# A two-helix minibinder on a plant CHCH domain

The binder covered a mostly helical surface on a CHCH domain-containing protein from flowering plants (Mesangiospermae), where hydrophobic side chains lay among charged ones.

Target sequence: MGNTVDAAGNPIPTSAVLMAASKHIATRCRDENVAFLKCKKDDPNPEKCLDKGHQVTRCVLSLLKDLHQRCTKEMDAYAGCMYYHTNEFELCRKEQKEFEKACPL

Starting binder, 63 residues: QSVEDLSDKDWDKLVKEAMKEAKKEVKKILKEEGGKSPESLKIRAIIALYDFLIVIAEKLEKQ

This is the structural model for those sequences.
């Protein structure tokens, strides 16, 4: 999977896409992430945490779609830059700043 | 600790570590199961997403 979007134009949650959107995910899906983390730490039955894990997945995939709809060019540029440079953040700072400007956290 | 409390460099380091740990966990799962079906591959991708996000959440709470 060499691209950051699929044939329909939806963002693919590859490492480049997830790392490019990592601040937005940590900000916007924090409650879901923390709930899942607490569940895994507190509950010896991992089956009980599957629903919270699905909530994380739903939140992240929804957020990636929303970001891509609102900031198509900026998100594609940043995730594409990360993909091209093998997730080297320092080589993609311009794209990062444009993306964060277009879609604030 | 919030995302805004971290410099870009500190955030980069945290995210790189999280992704590395998530990839290691996915490789461990694939070794144990053998990746037998397309449905199994989708589940593994979802697990890798969980692990990446969980490691980030854990690191933010510790800082």
């Amino acid at each position: 999977m060499g691209n950051t979007v699929d044939a329909a134009g939806n963002p693919i949650p590859t490492s480049a896409v997830l790392m490019a959107a990592s601040k937005h995910i940590a900000t916007r899906c924090r409650d879901e992430n923390v709930a899942f983390l607490k569940c895994k730490k507190d509950d010896p039955n991992p089956e009980k945490c599957l629903d919270k894990g699905h909530q994380v997945t739903r939140c992240v995939l929804s957020l990636l779609k929303d970001l891509h709809q609102r900031c198509t060019k900026e998100m594609d540029a940043y995730a594409g830059c990360m993909y091209y440079h093998t997730n080297e953040f320092e080589l993609c700072r311009k794209e990062q700043k444009e993306f964060e400007k277009a879609c604030p956290l | 600790q919030s995302v805004e409390d971290l410099s870009d460099k500190d955030w980069d380091k945290l995210v790189k570590e999280a992704m590395k740990e998530a990839k290691k966990e996915v490789k461990k799962i694939l070794k144990e199961e053998g990746g037998k079906s397309p449905e199994s591959l989708k589940i593994r991708a979802i697990i890798a997403l969980y692990d990446f996000l969980i490691v980030i959440a854990e690191k933010l709470e510790k800082q």

All structures and effects on binding here were computational predictions, not measurements.

Binder helix 1 lay across target M19, S22, K23 and F89, with salt bridges along its edge. Helix 2 covered target L18, I25, F36, L37 and V56. Each trial applied its swaps to the incumbent, the best design up to that point, and was compared with it.

## Helix 1 and its charged border

Trial 1 swapped W to N at position 11, D to I at 12 and M to L at 19, and the binder ended up with far worse predicted binding. No reliable pose emerged. Binder W11 had rested on target S22, K23 and A26, D12 had paired with target R93, and binder M19 had touched target S15 and M19. Losing both a large ring and a salt bridge was a plausible cause.

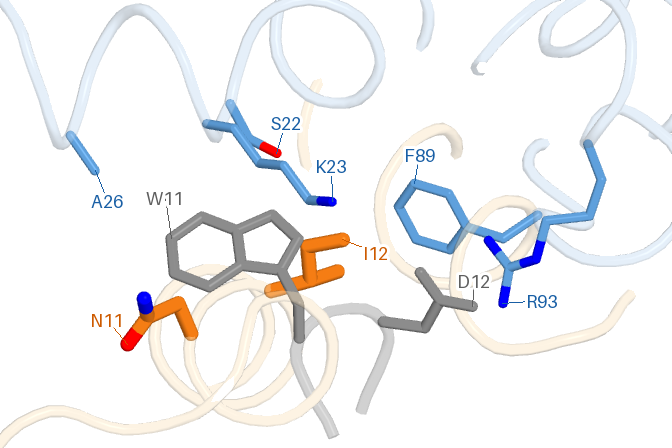
W to N at 11 and D to I at 12, laid onto the earlier pose near target S22, K23, A26, F89 and R93, with old side chains gray, new ones orange and target residues blue. In every panel, a dashed line is a polar contact in that particular model; the text follows the consensus of the predictions, so the two can differ.

Trial 2 tried D to N at position 8, M to S at 19, I to P at 46 and I to W at 54; modelled binding dropped. Binder N8 hydrogen-bonded to target K23 and Q96 but lacked the aspartate's salt bridges to K23 and K97. Binder S19 only grazed the target, and proline may have strained helix 2. Added contact between binder W54 and target K40 did not rescue the set.

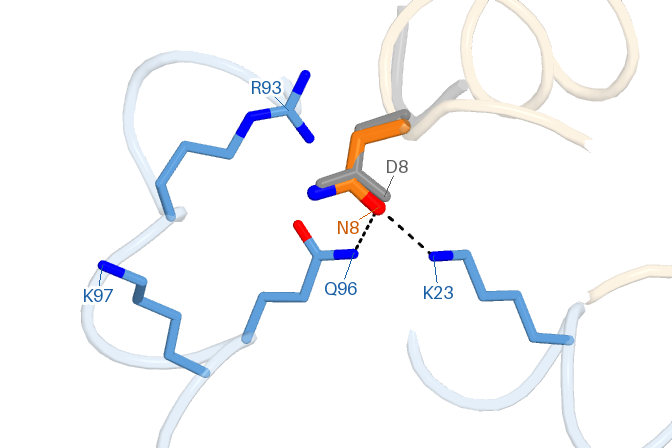
D to N at 8, beside target K23, R93, Q96 and K97.

Trial 3 looked at D to M at position 12, V to F at 15, E to W at 58 and L to W at 60. The predicted call was greatly reduced binding, with no dependable pose. The salt bridges from binder D12 to target R93 and binder E58 to target K41 were no longer possible. Phenylalanine may also have crowded the spot where binder V15 had met target M19, S22 and F89.

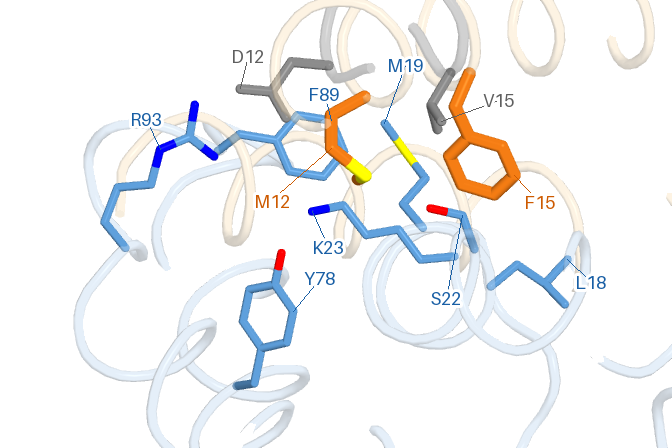
V to F at 15 and D to M at 12, laid onto the earlier pose near target M19, S22, F89 and R93.

In trial 4, the form with D to H at position 8, W to I at 11 and K to Y at 16 was predicted to perform far worse than the incumbent. It could not be placed with confidence. The swaps removed the ring over target S22 and the charges that had paired with target K23, K97 and E88, and any of these losses could have mattered.

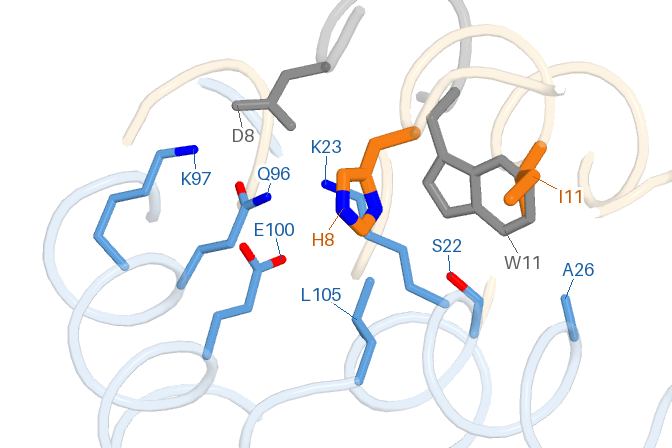
D to H at 8 and W to I at 11, laid onto the earlier pose near target S22, K23, A26 and K97.

Trial 5, K to Q at position 16 alone, yielded a binder predicted to be about equivalent to the incumbent. Glutamine still leaned on target F89 and traded the salt bridge with target E88 for a hydrogen bond to the backbone of target N87. That bridge therefore looked replaceable. The starting design remained the incumbent.

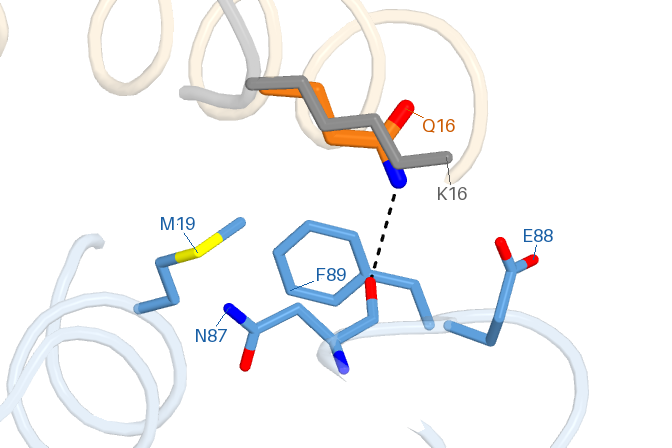
K to Q at 16, beside target N87, E88 and F89.

## Around target L18 and S22

With A to L at position 48 in trial 6, the binder ended up binding better in the prediction. Alanine had made no consistent contact, whereas leucine reached target L18, probably burying more hydrophobic surface. Binder F52, L53 and I54 also picked up target S22, N33 and K40, respectively. This design became the incumbent.

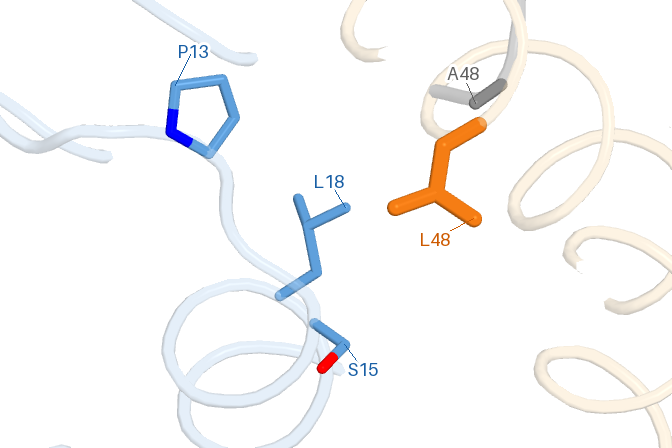
A to L at 48, beside target P13, S15 and L18.

Trial 7 tried W to F at position 11 alone; computed binding fell sharply. Phenylalanine still lay against target S22, K23 and A26, but had no ring NH to continue tryptophan's hydrogen bond to S22. In this background, that bond or the larger ring seemed important.

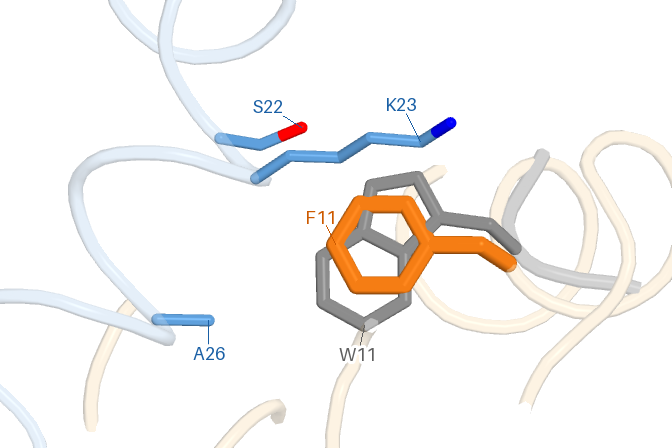
W to F at 11, against target S22, K23 and A26.

Trial 8 looked at Q to F at position 1, L to M at 53 and I to M at 54, and the prediction was reduced binding. Binder F1 kept the backbone hydrogen bond to target R30, and M53 extended to target V56 and V60. Binder M54, however, left target F36 and L37, retaining only K40, while binder F52 lost target M19. Those hydrophobic losses may have outweighed the gains.

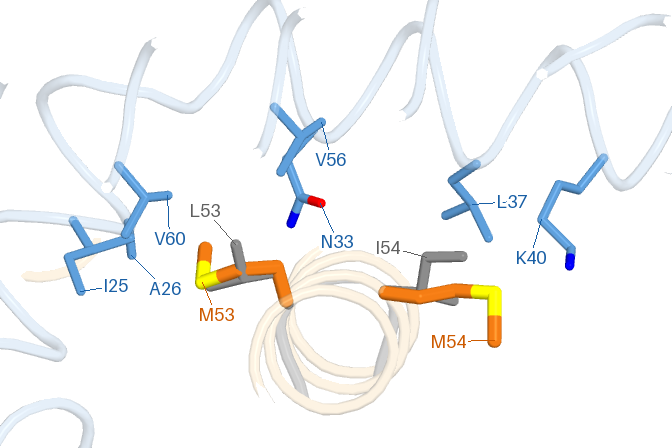
L to M at 53 and I to M at 54, among target I25, N33, L37, K40, V56 and V60.

In trial 9, the form with E to K at position 4, V to I at 15 and E to K at 61 performed far worse than the incumbent in the model. Binder I15 kept valine's partners, target M19, S22 and F89, and the glutamates had only brushed target L105 and V34. The contacts did not explain so large a drop, though reversing two charges might have contributed.

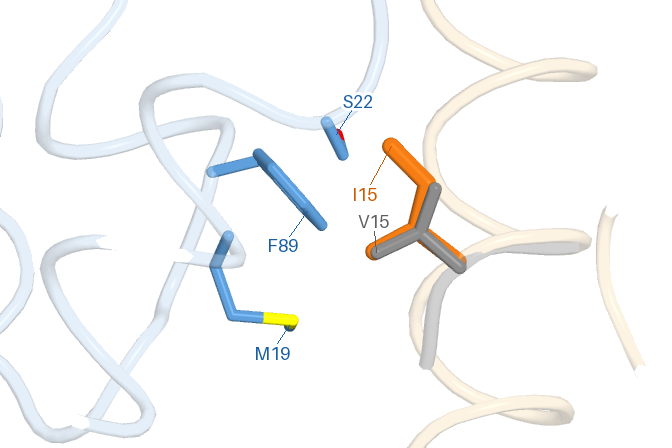
V to I at 15, against target M19, S22 and F89.

Trial 10, with V to I at position 15, Y to R at 50 and A to Y at 57, yielded about the same predicted binding, and the incumbent stayed. Binder R50 reproduced tyrosine's packing on target F36 and G53 and its hydrogen bonds to T57 and the G53 backbone. Binder Y57 added target A26 and R30 to no net benefit. I15 again kept its partners and was tolerated here, which argued against blaming it alone for trial 9.

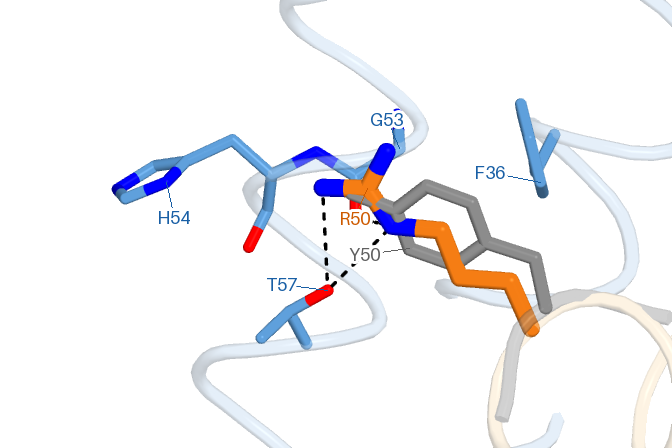
Y to R at 50, beside target F36, G53 and T57.

Trial 11 swapped W to L at position 11, D to V at 12, M to T at 19 and L to S at 49, and the binder ended up with much poorer modelled binding. No trustworthy pose was found. As in trial 1, the aromatic ring and the partner for target R93 disappeared together. A polar serine also replaced the leucine that had covered target L18, T57 and V60.

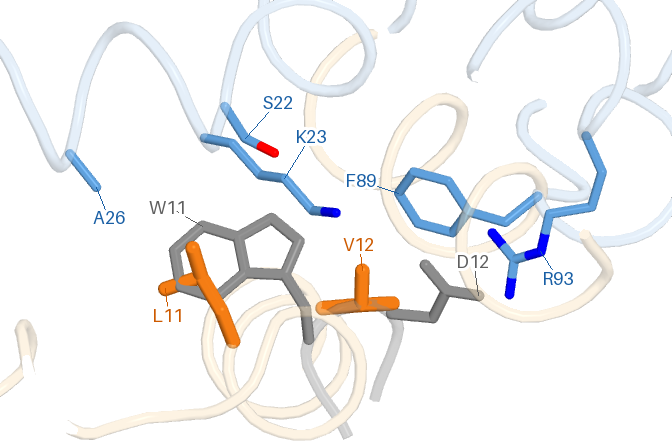
W to L at 11 and D to V at 12, laid onto the earlier pose near target S22, K23, A26, F89 and R93.

## Both helices, from target F89 to P13 and N33

Trial 12 tried V to A at position 15, A to L at 45 and L to A at 53; predicted binding rose greatly. Binder A15 touched only target F89, and A53 drew back from target I25 and N33. Binder L45 and L49 now reached target P13, and binder K9 paired with target E90, although Y50 lost its hydrogen bonds. Smaller side chains may have let the helices settle while L45 extended the hydrophobic cover, but no swap was tested alone. All three passed into the new incumbent.

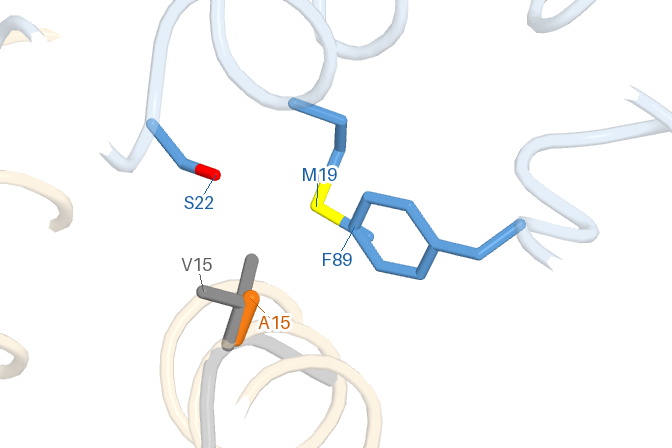
V to A at 15, beside target M19, S22 and F89.

Trial 13 looked at L to F at position 49, Y to F at 50, E to Q at 58 and L to S at 60. The computed call was much weaker binding. Binder F49 kept target L18 and V60 but lost P13, T57 and L61, and binder F50 retained only target F36. Binder Q58 left target L37. A new hydrogen bond from binder S60 to target R30 apparently could not offset the thinner packing.

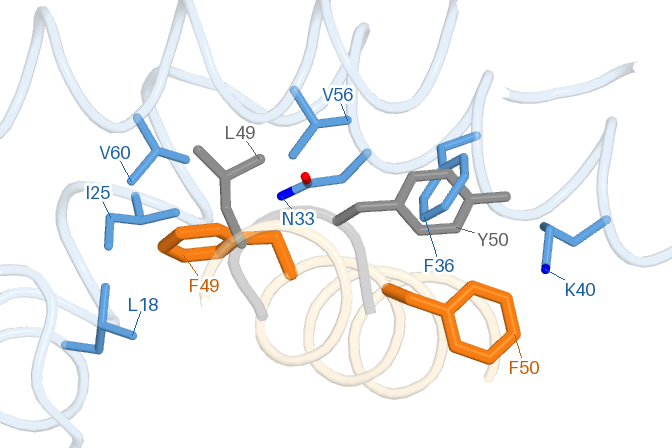
L to F at 49 and Y to F at 50, with the old binder laid onto the new pose near target L18, F36, V56 and V60.

In trial 14, the form with D to E at position 8, F to M at 52 and L to I at 60 was predicted to perform far below the incumbent. The pose shifted. Binder F52 had spanned target L18, M19, S22 and I25, whereas methionine only skimmed K40, a likely source of the loss. Binder E8 gained a salt bridge to target R93 but approached the like-charged E100.

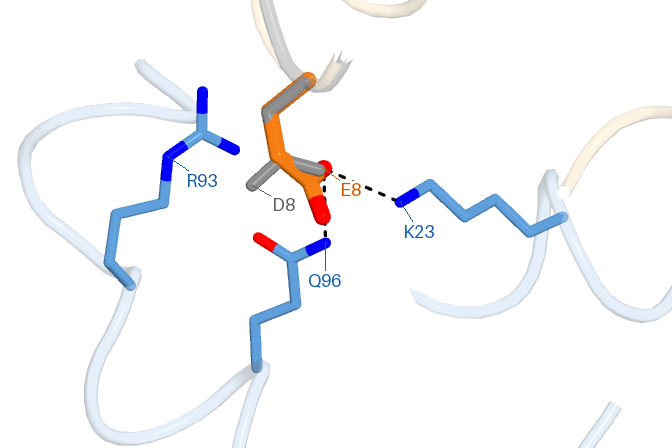
D to E at 8, beside target K23, R93 and Q96.

Trial 15, with W to Y at position 11, D to I at 12 and I to L at 46, yielded a far looser predicted binder with no credible pose. Binder I46 had packed against target T57 and L61. Position 11 stayed aromatic, but position 12 again lost the acid facing target R93. The swaps' separate effects could not be resolved.

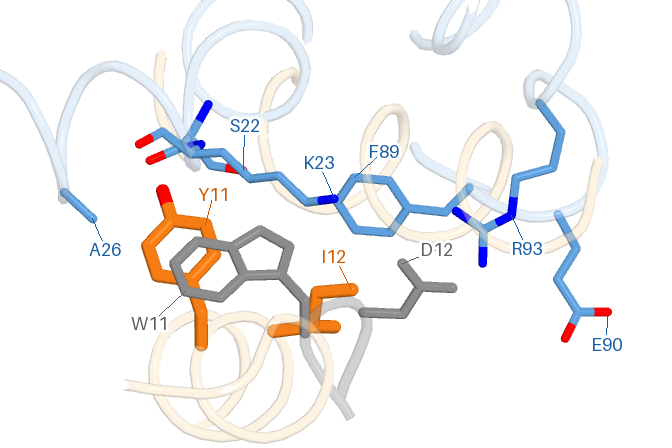
W to Y at 11 and D to I at 12, laid onto the earlier pose near target S22, K23, F89 and R93.

Trial 16 swapped D to E at position 12, A to V at 15, K to E at 16 and I to P at 56, and the binder ended up far worse in computed binding. Binder E12 kept the bridge to target R93 and V15 regained target M19 and S22, yet the pose moved. Binder E16 could not pair with target E88, and P56 lost target A26. Charge reversal and a proline within helix 2 were both plausible causes.

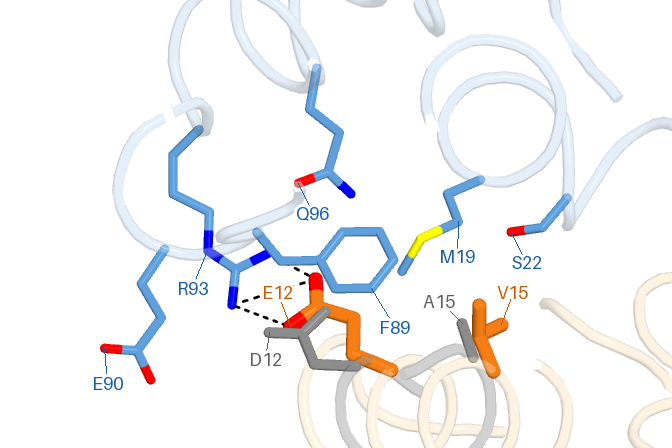
D to E at 12 and A to V at 15, near target M19, S22, F89 and R93.

Trial 17 tried W to L at position 11, L to F at 45 and E to L at 58; modelled binding fell steeply, leaving no reliable pose. The original residues had touched target S22, P13 and L37, respectively. Binder D12 was intact, so suspicion fell on the missing ring at 11, though the other swaps were not excluded.

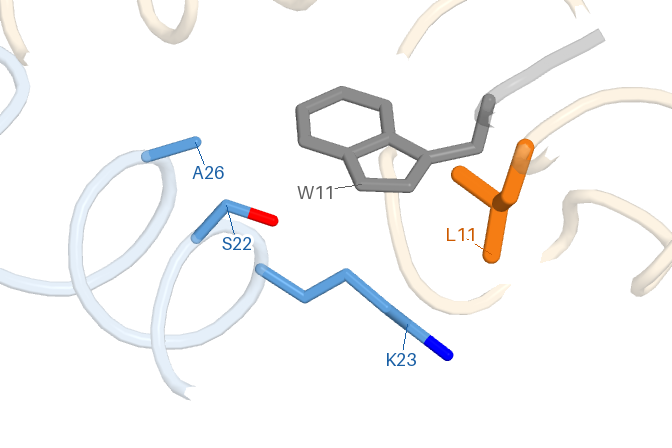
W to L at 11, near target S22, K23 and A26.

Trial 18 looked at W to F at position 11, L to A at 49, Y to M at 50 and A to Q at 57. The predicted call was enhanced binding. Binder Q57 hydrogen-bonded to target N33 and reached R30 and L37. The others gave up contacts: binder A49 kept only target L18, M50 left target F36, and F11 lost target A26 and the S22 hydrogen bond. Since F11 alone had been costly in trial 7, either its effect depended on the background or the other swaps compensated. All four were carried forward.

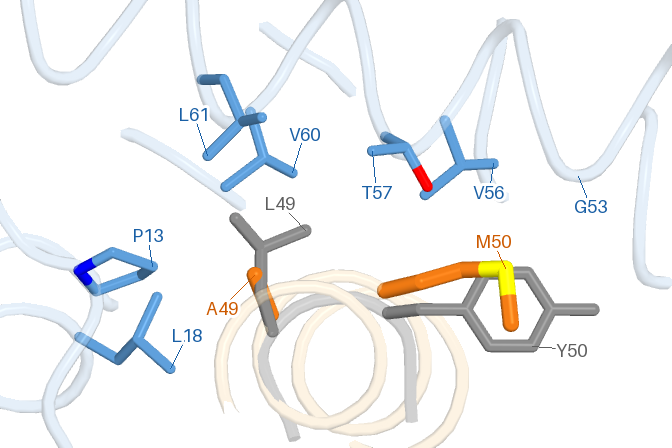
L to A at 49 and Y to M at 50, near target L18, G53, V56 and V60.

## The whole interface

The trial 18 design, combining the swaps of trials 6, 12 and 18, was the best overall. It had a confidently modelled interface and far better predicted binding than the start.

Final binder: QSVEDLSDKDFDKLAKEAMKEAKKEVKKILKEEGGKSPESLKIRLIILAMDFAIVIQEKLEKQ

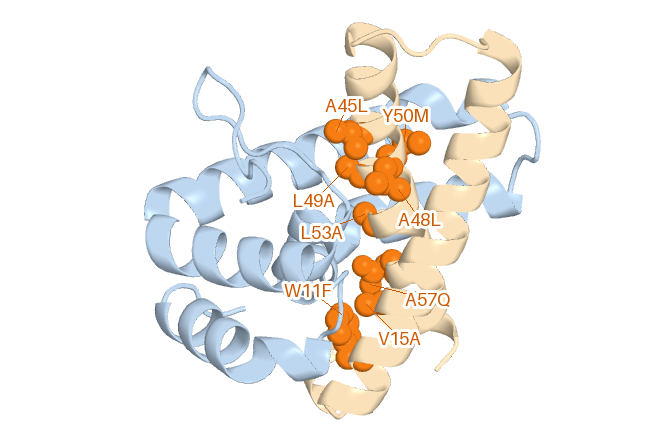
The final complex, with the target pale blue, the binder pale orange and side chains that differ from the start as orange spheres.

The predictions favored hydrophobic cover around target L18 and P13, supplied by binder M19, L45, L48 and F52, with I54 on target F36 and L37. Only L48 was shown to help on its own. They also favored a ring at binder position 11 over target S22 and K23, tryptophan or phenylalanine depending on context, and aspartates at 8 and 12 facing target K23 and R93. Alanines at binder 15, 49 and 53, methionine at 50 and a glutamine at 57 bonded to target N33 appeared in improved combinations. Binder position 16 accepted lysine or glutamine.

Non-aromatic residues at 11, hydrophobic residues at 12, loss of F52 and prolines in helix 2 all accompanied poorer predictions, always alongside other swaps. Overall, the predictions favored extending the hydrophobic rim and keeping the acids paired, without adding bulk between the helices and the target.